The target is a DUF4258 domain-containing protein from the Terrabacteria group of bacteria. Its binding site spreads across several strands, mixing aromatic and positively charged side chains, and takes in a neighbouring helical stretch.

Target sequence: MVKPIYFSTHARERMLLRGAIENEVIIAIRSGNWQPAKQGKFSARAQFDFSNQSPINQQFYAYKAVKSIFTDAPEKIVVVTVNVYYFN

The starting design is a 75-residue minibinder: VKDIIKRIKYILKNYSFKEALRRLKELLKSYKVSRFSREEKREVFQVVLDNTNFLDDDDDEDIIMEVFMAYYNAQ

Predicted structure:
């Protein structure tokens, strides 16, 4: 049984502002390459082909990295925040 | 490149935000990261991303990454 992933209000707000899609965050978390974060939380990131205009500055970038900070509870994962970085 | 990576990891894990930011700016300048190859820049980028997990909030990470991305996207 796969542990469900939920998104906090803060995480969803940052996703809209920074251009992250839920599936991208899910892919990063499910990859299993977690790193420790503050207060017992974890981090996961993944790189994606993007080849488009960043919603932040309208400049073209080949790639984006999607990184999330999340809690890992016994029955669920809660994404606390999301960051997106655009680069070539 | 491995030397700067070790120093970035240390800085981000062991200093307060204000001191880490100051030290990171000086390190990136002294190693001339803006002149690194694309592959070298990417390697450094991944390390910075992995080591900002201990910052106090999103704003601190945003500021750190803004500094780094200026060096990353420079010619």
């Amino acid at each position: 049984m796969v542990k469900p992933i939920y998104f906090s209000t803060h995480a969803r707000e940052r996703m809209l502002l920074r251009g992250a899609i839920e599936n991208e965050v899910i892919i990063a978390i499910r990859s299993g390459n977690w790193q420790p974060a503050k207060q017992g939380k974890f981090s996961a990131r993944a790189q994606f082909d993007f080849s488009n205009q960043s919603p932040i500055n309208q400049q073209f970038y080949a790639y984006k990295a999607v990184k999330s900070i999340f809690t890992d509870a016994p029955e669920k994962i809660v994404v606390v925040t999301v960051n997106v970085y655009y680069f070539n | 490149v491995k030397d700067i990576i070790k120093r970035i990891k240390y800085i981000l894990k062991n200093y307060s935000f204000k001191e880490a930011l100051r030290r990171l700016k000086e390190l990136l300048k002294s190693y001339k990261v803006s002149r690194f190859s694309r592959e070298e820049k990417r390697e450094v980028f991944q390390v910075v991303l992995d080591n900002t997990n201990f910052l106090d909030d999103d704003d601190d990470e945003d500021i750190i990454m803004e500094v780094f991305m200026a060096y990353y996207n420079a010619q």

It meets the target through helix 3, helix 4 and the loop between them. All structures here are models, and every effect on binding is predicted from them rather than measured. Each step mutates the incumbent, the best binder so far, and is compared with it.

Step 1 makes K18->E in the binder's helix 2, where the lysine has no steady contact with the target. Is complex formation favoured or disfavoured?

Prediction: Neither, so the incumbent stays. The glutamate also makes no lasting contact, and the charge reversal is probably too remote to matter.

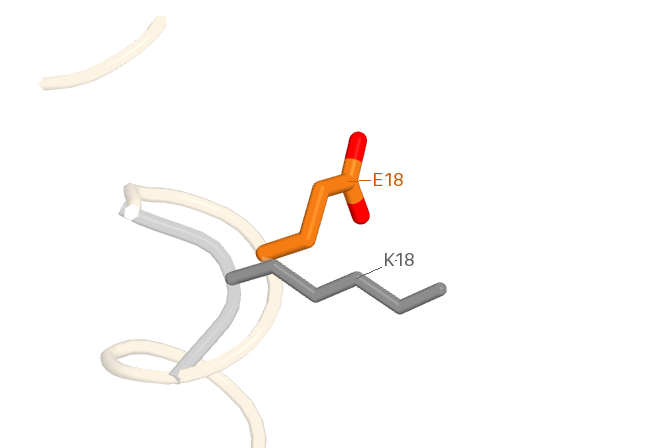
K18->E, with no target residue near enough to draw; close-ups show the old side chain in gray, the new in orange and target residues in blue. Throughout, dashed lines are the polar contacts of just the one model drawn; some don't hold up in repeat predictions, and the text doesn't count them.

Step 2 makes Q46->R in helix 3, replacing a glutamine that hydrogen-bonds to the target's R45. How well does the binder bind now?

Prediction: Probably better than before, and R46 is carried forward. The arginine packs against target R45 in place of the hydrogen bond. Despite their like charges, arginines can stack their flat ends, so this spot may reward a broad contact surface.

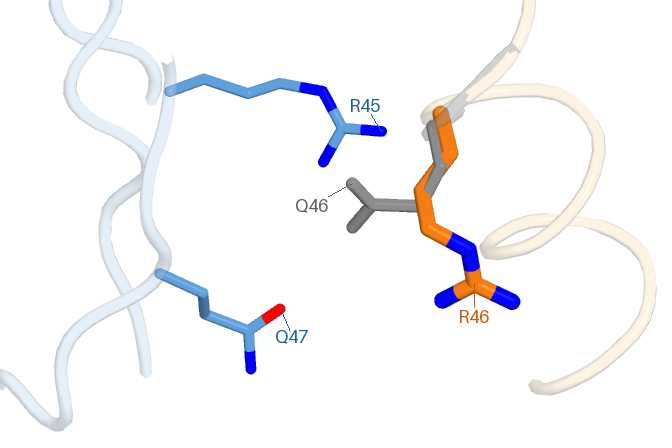
Q46->R beside target R45 and Q47.

Step 3 makes T52->E in helix 3, where the threonine hydrogen-bonds to target K67. Which binds more strongly, variant or incumbent?

Prediction: The incumbent, by a wide margin. The variant yields no reliable model of the complex. A glutamate near a lysine looks attractive, but the longer side chain may not fit where binder L49, N53 and E61 already surround K67.

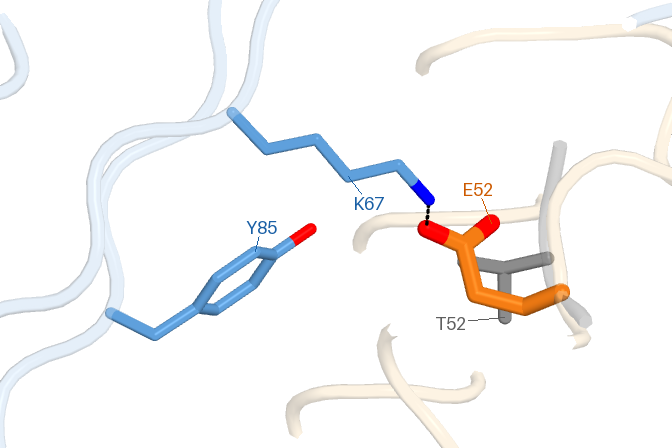
T52->E with target K67 and Y85.

Step 4 makes N73->G in helix 4, removing an asparagine that only grazes target Y61. Is this a better binder, a worse one, or equivalent?

Prediction: Worse, and it is dropped. The glycine has no steady contact, and the binder's adjacent Y72 loses both its packing on target F87 and its hydrogen bond to the backbone of target N88. Glycine may loosen the helix end that positions Y72.

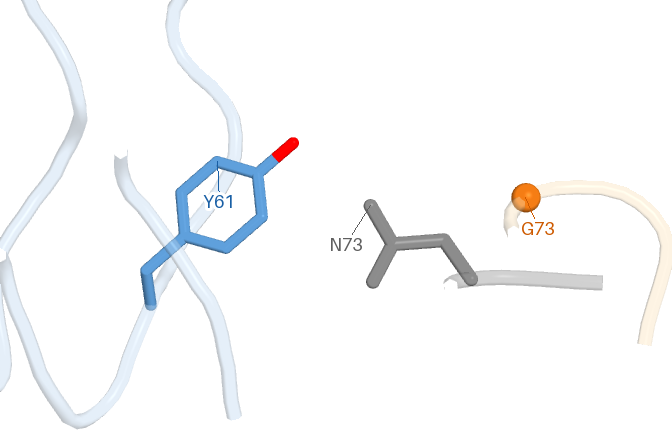
N73->G near target Y61.

Step 5 combines F45->Y, L49->I, L55->Q and D58->E. In helix 3, F45 packs on target A65, Y85 and F87, while L49 lies against target R45 and Y85 and makes a backbone hydrogen bond with K67. The loop's L55 brushes target K38. In helix 4, D58 hydrogen-bonds to target H10 and T81 and forms a salt bridge with R14. Do these mutations favour complex formation?

Prediction: They disfavour it, and none is kept. E58 and I49 preserve the old contacts, and Q55 reaches target I69 and the backbone of K38. However, Y45 leaves target A65, binder N53 loses its hydrogen bonds to target S43 and K67, and binder F54 leaves target P36. These losses may outweigh the new contacts, though no single mutation can be blamed.

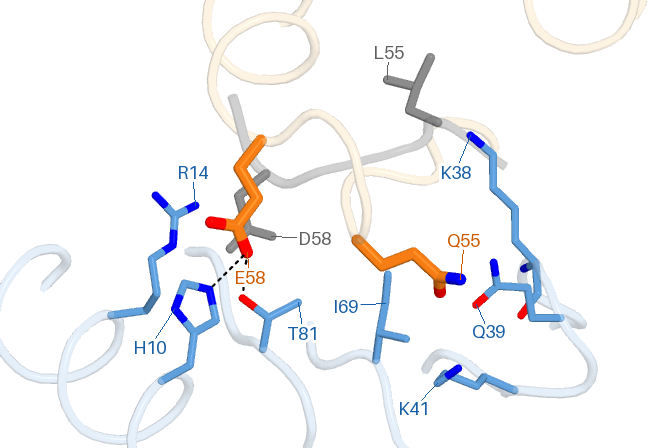
D58->E and L55->Q among target residues including H10, R14, K38, I69 and T81.

Step 6 combines K32->G in a loop with D60->E, I63->E and Y72->R in helix 4. Only Y72 holds the target steadily, at F87 and the N88 backbone. How well does this variant bind?

Prediction: Probably less well, so the incumbent stands. R72 keeps the tyrosine's contacts and the other new residues make none. Binder M69 now packs on target Y85, while binder F45 leaves it. The cause is unclear, although a glutamate replacing the hydrophobic I63 could unsettle the binder's fold.

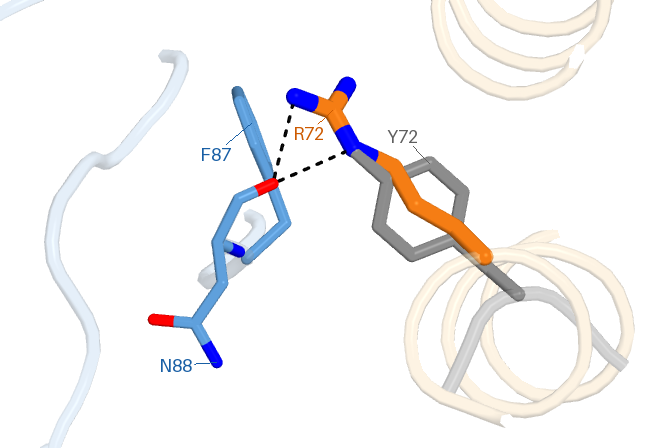
Y72->R with target F87 and N88.

Step 7 makes R42->K in helix 3, where the incumbent's arginine lightly touches target Y63 and N88. Which ranks as the stronger binder?

Prediction: The incumbent. The lysine holds no steady contact, while binder N53 gains a hydrogen bond to the backbone of target P36. Such small changes do not explain the decline.

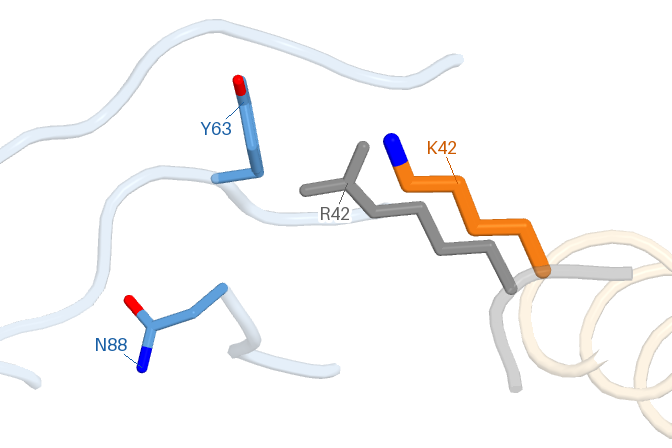
R42->K near target Y63 and N88.

Step 8 combines R42->L, F45->A, L49->K and D62->N. R42 sits at the interface's edge, F45 and L49 both pack on target Y85, and helix 4's D62 forms salt bridges with target R14 and R18. Better, worse or equivalent?

Prediction: Much worse, with no trustworthy bound arrangement, and the set is discarded. Together the mutations strip hydrophobic surface, place a lysine near target K67 and neutralise an acid facing arginines. Any of these could contribute.

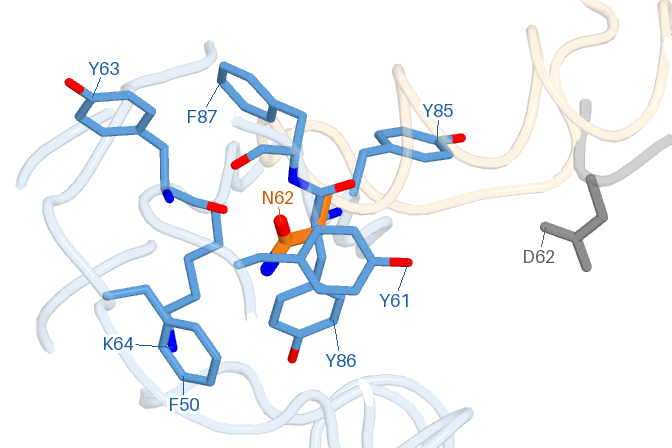
D62->N, with the variant laid onto the earlier design's pose and target residues including Y63, Y85, Y86 and F87.

Step 9 combines R38->G, N53->R, D58->S and D62->A. In helix 3, R38 packs on target N88, and N53 rests on target A37 while hydrogen-bonding to S43 and K67. The two aspartates pair with the target's helical arginines. Is complex formation favoured or disfavoured?

Prediction: Strongly disfavoured, and the incumbent remains. No convincing complex emerges. Removing both acids and putting a bulky cation beside target K67 plausibly spoils the match to this positive surface, but the effects cannot be separated.

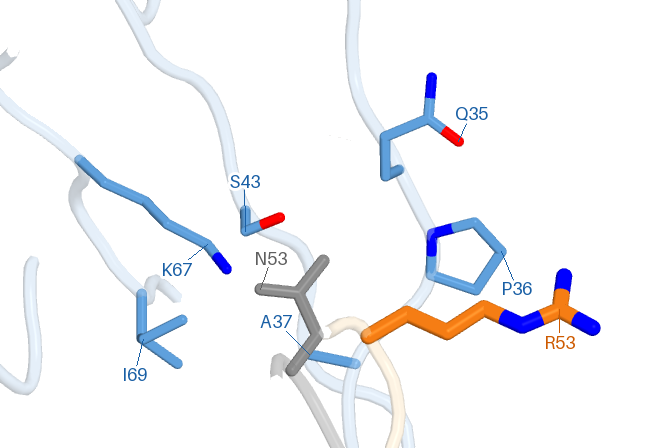
N53->R among target Q35, P36, A37, S43, K67 and I69.

Step 10 makes F54->Y in the binder's loop, where the phenylalanine packs on target P36 and A37. How does binding fare with the added hydroxyl?

Prediction: It probably weakens, so F54 stays. The tyrosine packs on target A37 and K38 but leaves P36. The more polar ring may sit less comfortably against the proline.

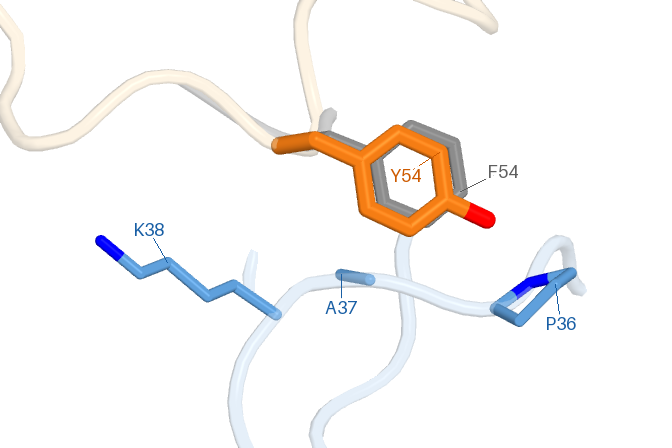
F54->Y with target P36, A37 and K38.

Step 11 makes R46->F, replacing the arginine that packs on target R45. Does the variant or the incumbent bind more strongly?

Prediction: The variant appears stronger and becomes the incumbent. F46 packs on target R45, Q47, A65 and F87, and binder D50 and N53 gain hydrogen bonds to target Q35. The ring probably offers a flat face to the arginine without charge repulsion, while also reaching the hydrophobic patch beside it.

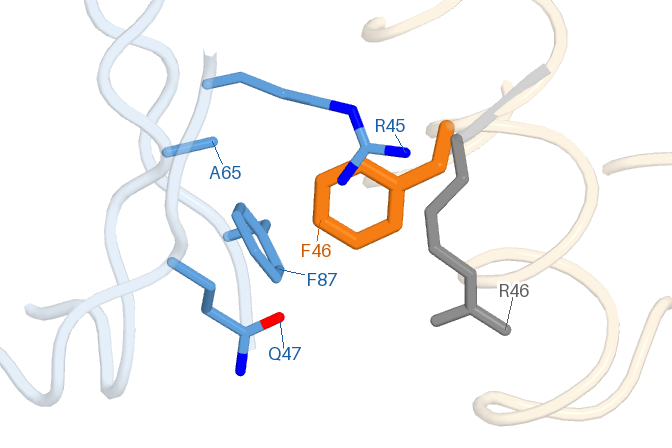
R46->F with target R45, Q47, A65 and F87.

Step 12 makes F46->L, exchanging the ring that spans target R45, Q47, A65 and F87 for a branched side chain. Is the binder better, worse or equivalent?

Prediction: Far worse, and F46 is retained. Leucine scarcely reaches target R45. Binder F45 also loses target A65, binder R38 leaves target N88, and binder D50 loses its hydrogen bond to target Q35. Hydrophobicity alone seems insufficient without reach and a flat face.

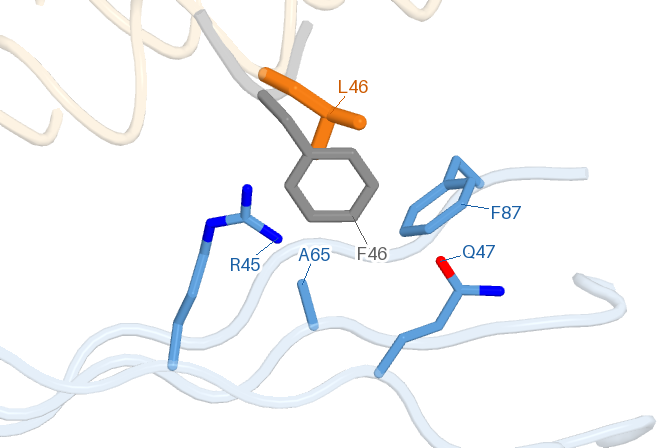
F46->L with target R45, Q47, A65 and F87.

Step 13 combines L28->F and K29->S in helix 2 with R42->V and D60->E. Only R42 has steady target contacts, now packing on Y63 and F87 and hydrogen-bonding to the N88 backbone. Do the mutations favour complex formation?

Prediction: They favour it, and all four are carried forward. None of the new residues touches the target steadily, so contacts do not explain the gain, and no mutation can be credited alone. In this combination, R42 appears dispensable.

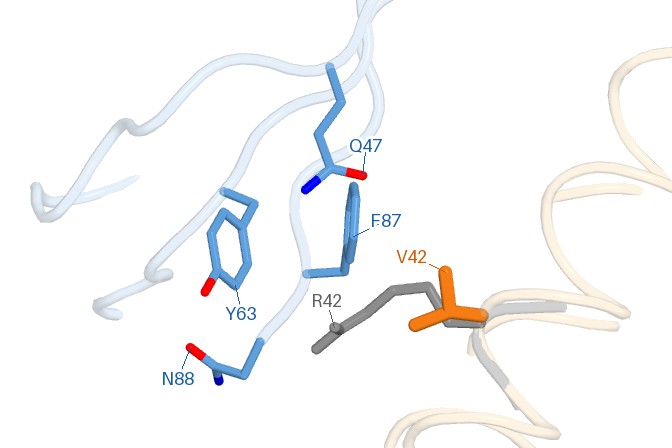
R42->V near target Q47, Y63, F87 and N88.

Step 14 combines F46->P, L49->F, F54->L and Y72->F. On the target, these residues respectively cover R45, A65 and F87; K67 and Y85; P36 and A37; and F87 and the N88 backbone. How well does the result bind?

Prediction: Probably far less well, and it is set aside. The complex cannot be modelled with confidence. Proline removes the ring at 46 and may distort helix 3, but the other mutations could share responsibility.

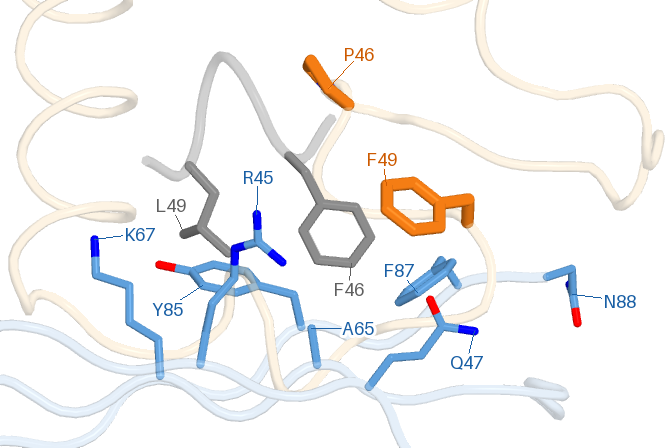
F46->P and L49->F, laid onto the earlier design's pose, with target residues including R45, A65, K67, Y85 and F87.

Step 15 makes E61->D in helix 4. The glutamate forms a salt bridge with target K67 and both packs on and hydrogen-bonds to target N83 and Y85. Which version binds more strongly?

Prediction: The incumbent, so E61 stays. The aspartate loses the salt bridge and only skims N83 and Y85, and binder F54 comes away from target P36 and A37. The charge is unchanged, which suggests the side chain is simply too short.

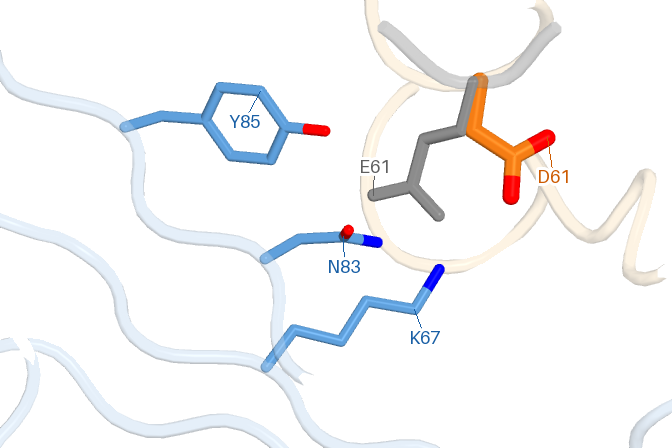
E61->D with target K67, N83 and Y85.

Step 16 makes F45->M, replacing the binder's ring that packs on target A65, Y85 and F87. Better, worse or equivalent?

Prediction: About equivalent, and the incumbent keeps its place. Methionine packs only on target F87, while binder F54 gains contact with target K38. A flexible hydrophobic side chain may be enough here.

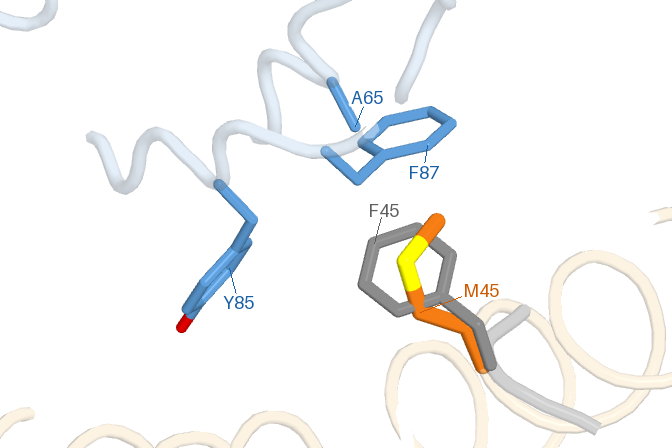
F45->M with target A65, Y85 and F87.

Step 17 makes F46->H, where the phenylalanine lies against target R45, A65 and F87. Is complex formation favoured or disfavoured?

Prediction: Disfavoured, so F46 remains. Histidine still packs on target R45 but loses A65 and F87. Its flat ring is probably too small and polar to cover the hydrophobic patch as well.

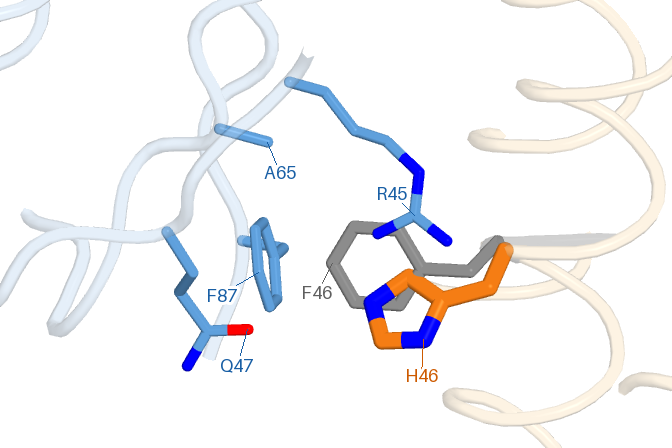
F46->H with target R45, Q47, A65 and F87.

The best design overall comes from step 13. It carries L28->F, K29->S, R42->V, Q46->F (by way of arginine) and D60->E, and is predicted to bind far better than the start, with a confidently modelled interface.

Final sequence: VKDIIKRIKYILKNYSFKEALRRLKELFSSYKVSRFSREEKVEVFFVVLDNTNFLDDDDEEDIIMEVFMAYYNAQ

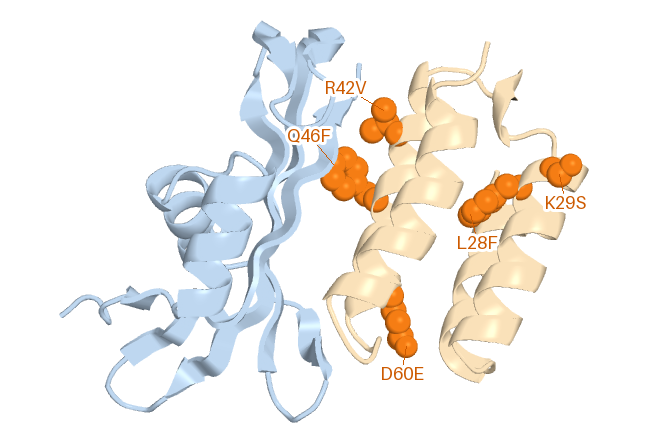
The final complex, with the target pale blue, the binder pale orange and side chains that differ from the start as orange spheres.

The predictions favour a binder that covers the target's A65, Y85 and F87 with hydrophobic side chains and meets the surrounding positive charges with acids. The clearest preference is at binder position 46, for a large, flat, nonpolar ring that lies on target R45 and reaches A65 and F87. Position 45 accepts phenylalanine or methionine, and position 54 prefers phenylalanine to tyrosine against target P36 and A37. Binder L49, M65 and Y72 complete the packing.

Among the polar contacts, the models favour the reach of glutamate at binder position 61 and keep the compact T52 and N53 by target K67. They also retain binder D50 against target R45, D56 against K38, and D58 and D62 against the helical arginines, although none of these acids is changed alone. They argue against leucine or histidine at 46, glutamate at 52, aspartate at 61, lysine in place of arginine at 42, glycine at 73, and combinations that trade the interface's acids for added positive charge.